The target is the head closure knob, with the sequence: MRYDTLISFVKFRRGDYNAETGNYEKASPEKTVTHASVMNAGQETMRLLYGEIRQGALIVQIQGHFEQPFDRIEIAGKPYAVDQRRRLRTKETFIVSEVQ

The starting design is a 71-residue minibinder: MSEERIAEYLERAANIEDDESRNNAILILELLRRRARKGLLPFITPRLFRMIEEVIRKLEAASPDNADDDQ

Computed backbone of the complex, before any changes:
Amino acid sequence: MRYDTLISFVKFRRGDYNAETGNYEKASPEKTVTHASVMNAGQETMRLLYGEIRQGALIVQIQGHFEQPFDRIEIAGKPYAVDQRRRLRTKETFIVSEVQ
Amino acid sequence: MSEERIAEYLERAANIEDDESRNNAILILELLRRRARKGLLPFITPRLFRMIEEVIRKLEAASPDNADDDQ
């Protein structure tokens, strides 16, 4: 298996409160880049898991474990939600689906 | 998907011998189990649900060294 794809673990952040405006300021998401193995889950698997043909799924694996909170995984500029996560002894795997 | 096609998928998964493919199958089947428990997959009958659980157990038994958290 080759870990030749860059992915980002994305944590949404709320900006600081600005008492002069009464509003929260925008903050950039916190992103942590790592190398991963990414593969398509396949059409049969997608039909089985999601009941619909058009919902794409990817299987993502990293070496080691990601120990920080996150909200999304970003791959090639597209956001993905984590549908399932499995911790293995020396690696971690995820099934992700693209957020619309 | 028909019950027969789902059962064939599960039978193929139960016979996976490659460690990477087995880990992926467990991941997929764990999601399938969770969604079926939530009622999101009405085509998963009680029989198919039992098959899913049996296949997960078989695959985990074949890979006891992959992770402490798989138990």

All structures and outcomes here come from computational prediction, and none is measured in an assay.

The thing to know about M to Q at binder position 1 is that it leaves the predicted interaction with the target about the same. The methionine lies against target E44, R47 and L48, whereas the glutamine finds no lasting partner, and binder Y9, I28 and L32 also lose contacts. The terminal packing appears dispensable, and the starting design remains the running best.

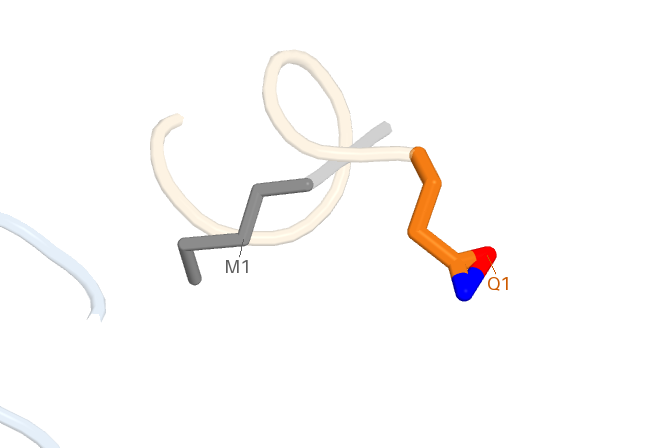
M to Q at position 1, with the old binder laid onto the new pose, the old side chain gray and the new one orange; target residues, blue elsewhere, are too distant to be drawn. Throughout, dashed lines are the polar contacts of just the one model drawn; only those that persist from model to model count as bonds in the text.

The next variant changes E to I at position 20 and N to D at position 24, and its predicted hold on the target is far looser. In the binder's second helix, E20 forms a salt bridge with target K91 and N24 rests against target I59. The variant cannot be placed reliably on the target. Either losing the charge pair or putting a carboxylate beside a nonpolar side chain could be responsible.

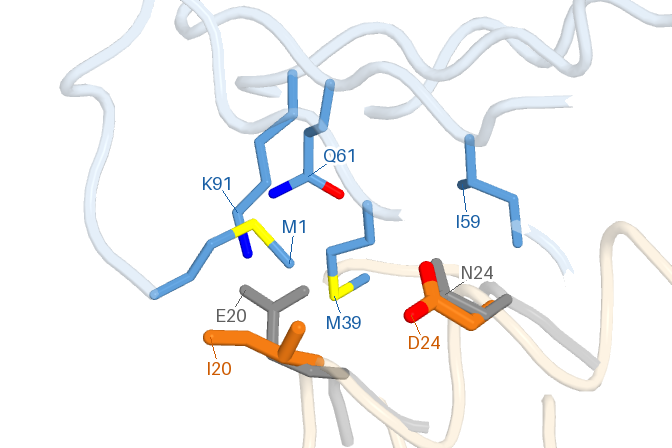
E to I at position 20 and N to D at position 24, with target M1, M39, I59, Q61 and K91.

The binder with D to E at position 69 roughly matches the running best in predicted binding. This tail residue has no stable partner as aspartate and only grazes target R87 as the longer glutamate. The salt bridge from binder E20 to target K91 disappears at no evident cost. The substitution is not kept.

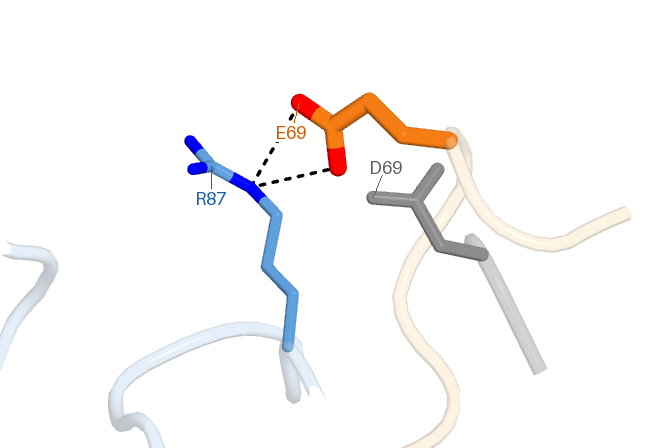
D to E at position 69, with target R87.

With M to Q at position 1 and L to I at position 27 both present, the binder's hold is predicted to tighten. Binder Q1 again makes no lasting contact. In the second helix, I27 keeps the leucine's contacts with target Q84, R85, T93, F94 and I95 and adds R86. Since Q1 alone is neutral, the gain probably comes from isoleucine, whose branch near the backbone may fit these target strands better. Both substitutions enter the running best.

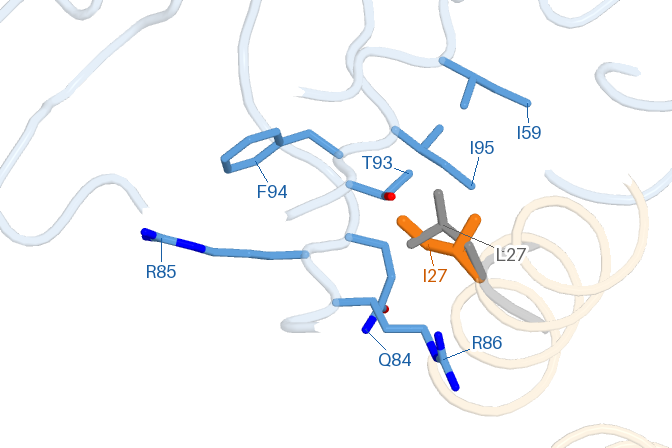
L to I at position 27, with target I59, Q84 to R86 and T93 to I95.

The main point about S to D at position 63 is that it strengthens the modelled interaction. The serine, in the binder's final loop, has no steady partner, while the aspartate forms a salt bridge with target R86. Nearby, binder D65 leaves target L88 and gains hydrogen bonds to the backbone of target R89 and T90, suggesting that the new charge pair helps seat the loop. The substitution is carried forward.

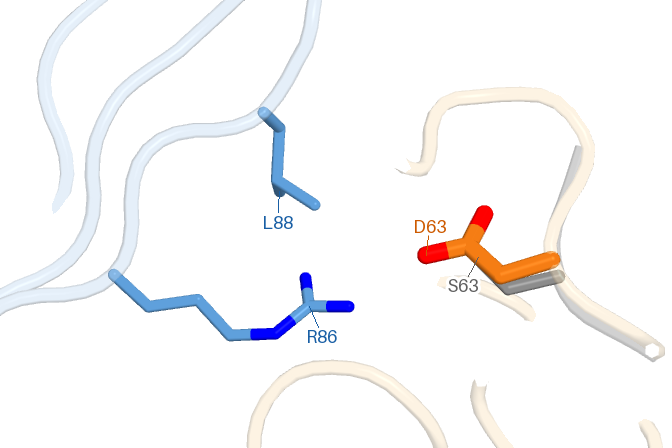
S to D at position 63, with target R86 and L88.

Changing I to Q at position 26 and D to Q at position 65 makes the predicted hold much looser. In the running best, binder I26 lies against target R86, and D65 hydrogen-bonds to the target loop at R89 and T90. No dependable complex emerges for the variant. It gives up both a nonpolar side chain and a negative charge near basic residues, and their effects cannot be separated.

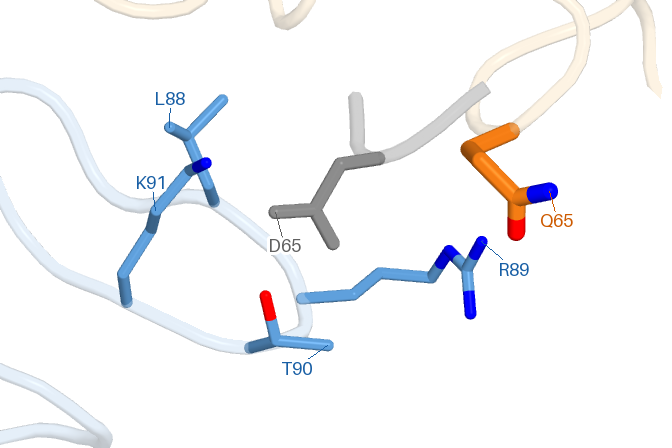
D to Q at position 65, with the variant laid onto the earlier design's pose beside target L88 to K91.

The binder with E to D at position 30 and D to H at position 65 is predicted to fall far short of the running best. Binder E30 contacts target Q84, which a shorter aspartate may not reach, and histidine replaces the small acid at target R89 and T90 with a largely neutral ring. Both explanations are tentative, because the variant's placement is uncertain.

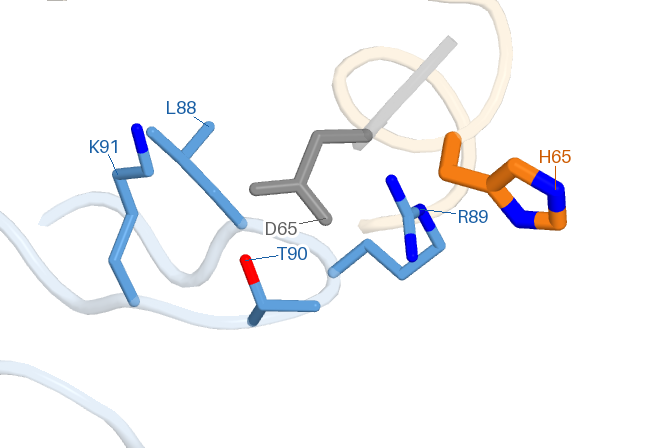
D to H at position 65, with target L88 to K91.

When N to A at position 23 accompanies L to D at position 32, the hold is expected to loosen sharply. Binder N23 hydrogen-bonds to target Q61, R86 and T93, which an alanine side chain cannot do. Binder L32 only brushes target L48 and L49, but aspartate would bring a charge to that hydrophobic patch. Either could explain why the variant has no well-defined bound position.

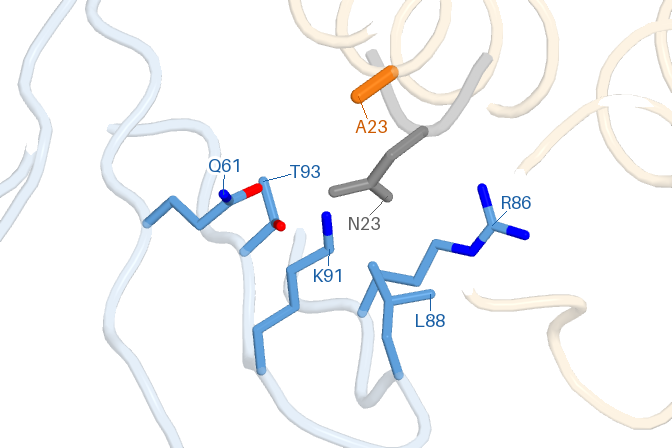
N to A at position 23, with target Q61, R86, L88, K91 and T93.

The finding for N to D at position 24 with L to A at position 31 is that the pair greatly weakens the predicted interaction. Binder L31 nestles among target L49, Y50, D83, Q84 and I95, where alanine would probably leave a gap. Binder N24 lightly touches target M39 and I59. The new contacts are unresolved, and since D24 also occurs in an earlier unfavorable pair, the loss cannot be assigned to alanine alone.

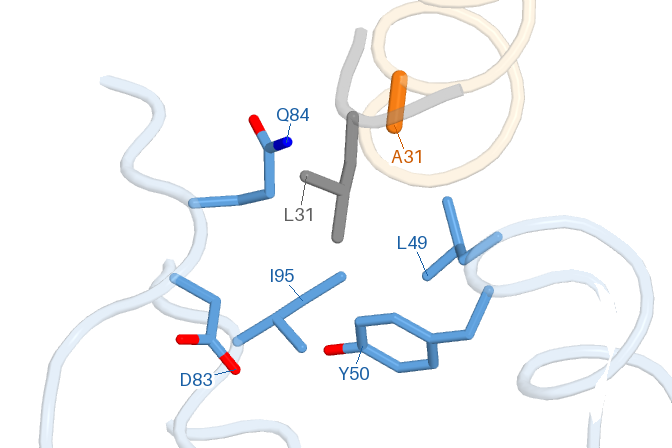
L to A at position 31, with target L49, Y50, D83, Q84 and I95.

Another variant changes I to L at position 27 and A to D at position 67, and the computed hold is far looser. The restored leucine loses contact with target R86. Binder D67 keeps the alanine's contact with target L88 and adds R89 and a salt bridge to R87, but binder D65 loses hydrogen bonds to the backbone of target R89 and T90. The new charge pair may pull the loop out of register, although the reversion probably contributes too.

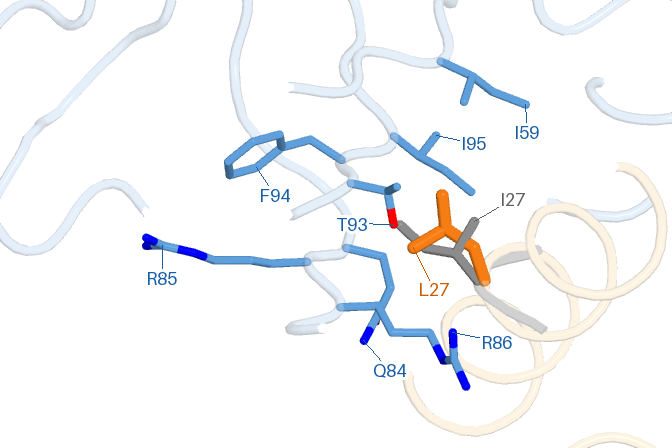
I to L at position 27, with target I59, Q84 to R86 and T93 to I95.

The binder with R to Y at position 12 and D to Y at position 65 underperforms the running best by a wide predicted margin. In the first helix, R12 forms a salt bridge with target E44, whereas Y12 has no regular partner. Binder Y65 leans on target L88 and K91 in place of the aspartate's hydrogen bonds to R89 and T90. The aromatic packing apparently cannot make up for the lost polar interactions.

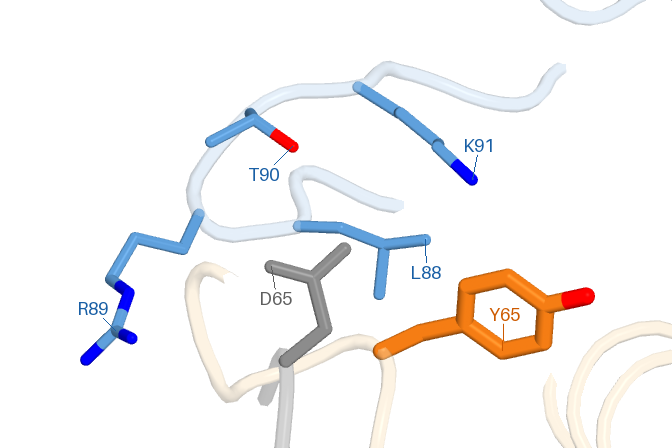
D to Y at position 65, with target L88 to K91.

Given R to I at position 35 and E to I at position 60, the hold is predicted to loosen greatly. Binder R35 lies along target L49 and Y50 and hydrogen-bonds to the L49 backbone, while E60, in the third helix, just reaches target R86. The variant yields no trustworthy arrangement. An isoleucine side chain offers neither a hydrogen bond nor a complementary charge, so either site may matter.

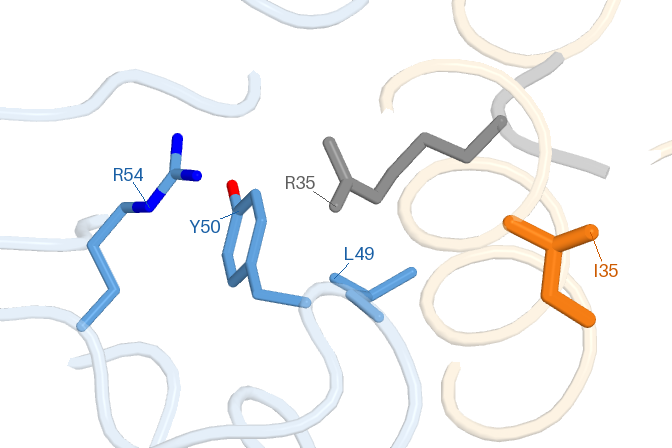
R to I at position 35, with the variant laid onto the earlier design's pose beside target L49, Y50 and R54.

The thing to know about N to Q at position 24 with R to K at position 35 is that the modelled interaction hardly changes. Binder Q24 meets target I59 more fully than asparagine does, and E20 regains its salt bridge with target K91. Binder K35 loses target Y50 but preserves the hydrogen bond to the L49 backbone, suggesting that either long, basic donor can serve. Neither substitution is kept.

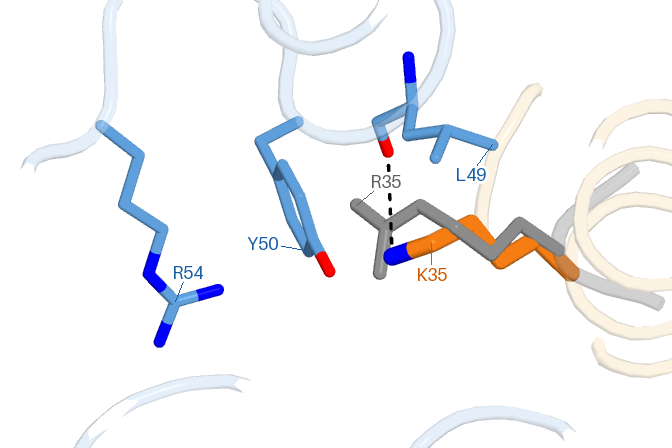
R to K at position 35, with target L49, Y50 and R54.

Changing E to L at position 20 and I to R at position 28 leaves the predicted hold much looser. In the running best, binder E20 hydrogen-bonds to the backbone of target M1, and I28 sits against target T45, L49 and I59. A long, charged arginine plausibly fits this mostly nonpolar surface poorly, but the variant has no reliable placement, and the substitution at position 20 may also contribute.

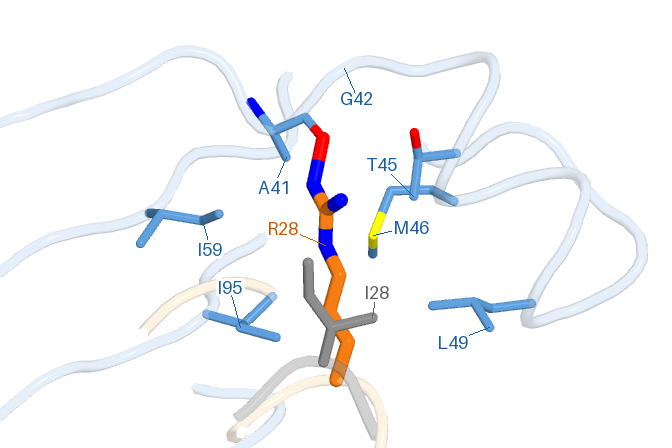
I to R at position 28, with target residues including T45, L49, I59 and I95.

The binder with I to L at position 28 and E to R at position 60 trails far behind the running best in predicted binding. Binder L28 keeps target L49 but trades T45 and I59 for I95, and R60 puts a positive charge where glutamate skirted target R86. The salt bridge from binder R12 to target E44 also goes, along with packing by binder E30 and R35. Altered shape and charge repulsion are both plausible causes.

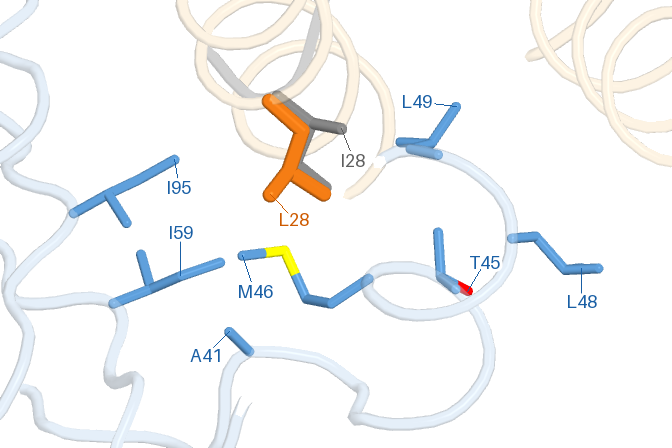
I to L at position 28, with target residues including T45, L49, I59 and I95.

With I to L at position 6 and E to Q at position 60 in place, the binder's hold is expected to stay about level. Binder L6 covers target L48 as isoleucine does, and Q60 remains at the fringe of target R86. A negative charge at position 60 therefore seems unnecessary. The running best is unchanged.

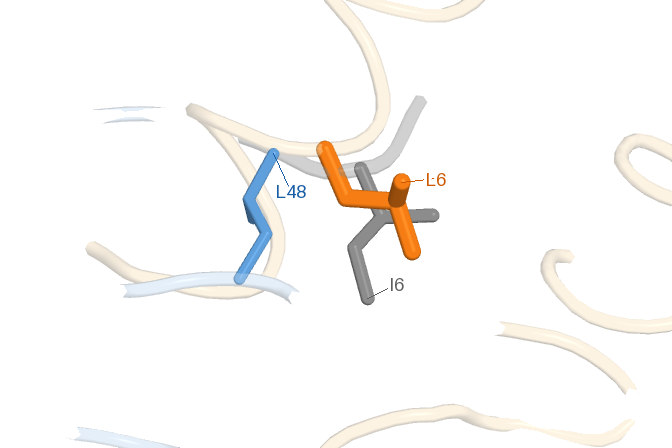
I to L at position 6, with target L48.

The main point about Y to W at position 9 with L to P at position 32 is that the pair severely weakens the computed interaction. Binder residue 9 moves from target L48 to T45 and L49, and P32 meets target L49 and Y50 where leucine skimmed L48 and L49. Binder I28 and L31 both lose target L49, and binder R5 takes over target E44 from R12. The larger ring may displace the central packing, or proline may distort the second helix.

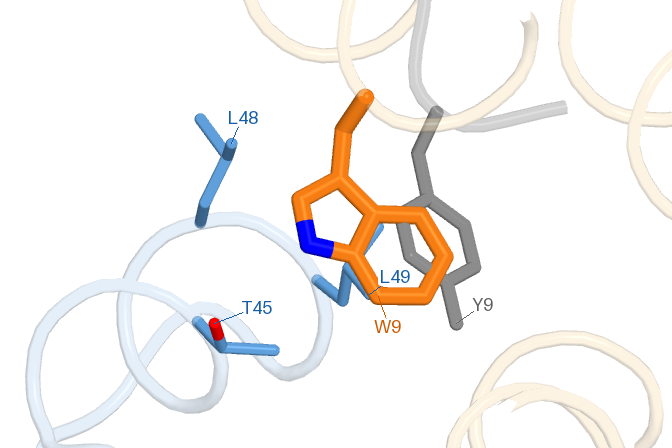
Y to W at position 9, with target T45, L48 and L49.

The next change is D to R at position 65 alone, and the predicted hold is far looser. The aspartate's hydrogen bonds to target R89 and T90 vanish, and the arginine lies near the like charge of target R86. Binder P64 also loses its hydrogen bond to target R89, and binder A67 leaves target L88. This isolates position 65 and, in line with the glutamine, histidine and tyrosine variants, suggests that the site prefers a small acid.

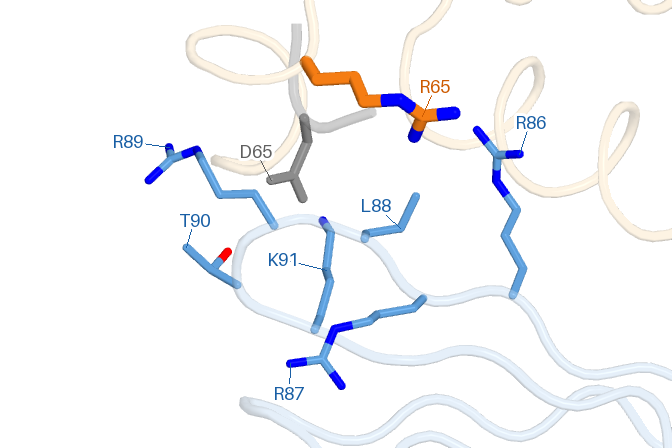
D to R at position 65, with target R86 to K91.

The binder with E to Q at position 30 and R to K at position 34 is predicted to outbind the running best. Both residues lie in the second helix and retain their contacts with target Q84. Binder Q30 adds packing against target R86 and K34 adds a hydrogen bond to the backbone of target D83, while binder I27 loses target R85. The added contacts may explain the gain, though neither substitution is tested alone. Both are kept.

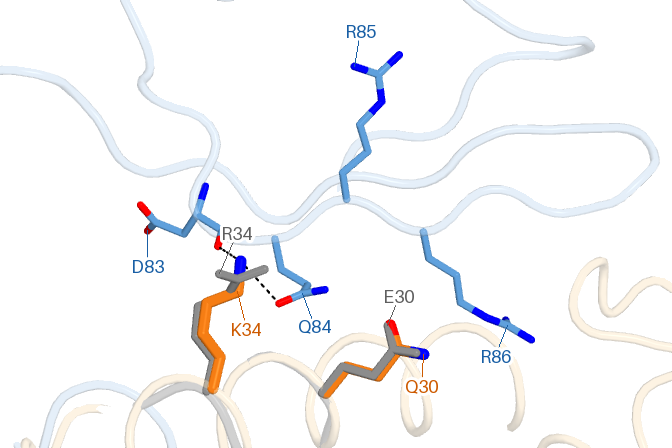
E to Q at position 30 and R to K at position 34, with target D83 to R86.

The best design overall carries Q1, I27, Q30, K34 and D63, has a confidently modelled interface and is predicted to bind far better than the start. Its sequence is: QSEERIAEYLERAANIEDDESRNNAIIILQLLRKRARKGLLPFITPRLFRMIEEVIRKLEAADPDNADDDQ

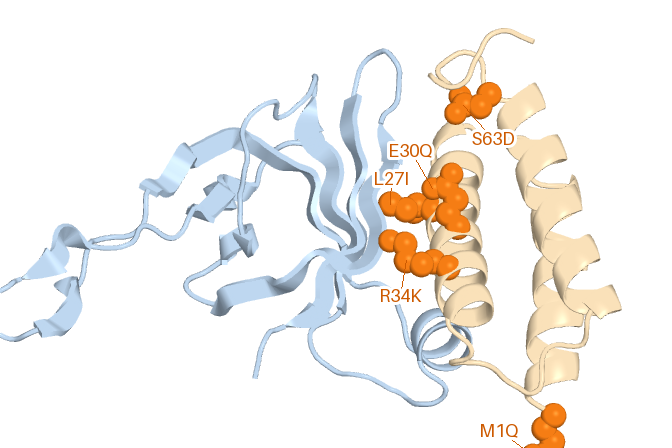
The final complex, with the target pale blue, the binder pale orange and the side chains that differ from the start as orange spheres.

The predictions favor a binder helix that lays hydrophobic side chains across target T45, L49 and the strands around Q84 and I95. Isoleucine at binder positions 27 and 28 and leucine at 31 form this center, with I26 against target R86. Polar residues surround it: N23 bonds to target Q61, R86 and T93, the Q30 and K34 pair engages target D83, Q84 and R86, and arginine or lysine at 35 reaches the backbone of target L49. The first helix supplies R12 for target E44 and accepts isoleucine or leucine at 6 against target L48.

At the target's basic stretch from R86 to K91, the predictions favor aspartate at binder positions 63 and 65, each supported by a single substitution. Extra acid is not always useful, since variants containing D24, D32 or D67 fare poorly. Binder positions 1 and 69 tolerate the substitutions tried, and 60 tolerates glutamine. The clearest thing to avoid is arginine at 65. On the weaker evidence of paired substitutions, the predictions also disfavor other large residues there, arginine at 28 or 60, alanine at 23 or 31, and proline within the central helix.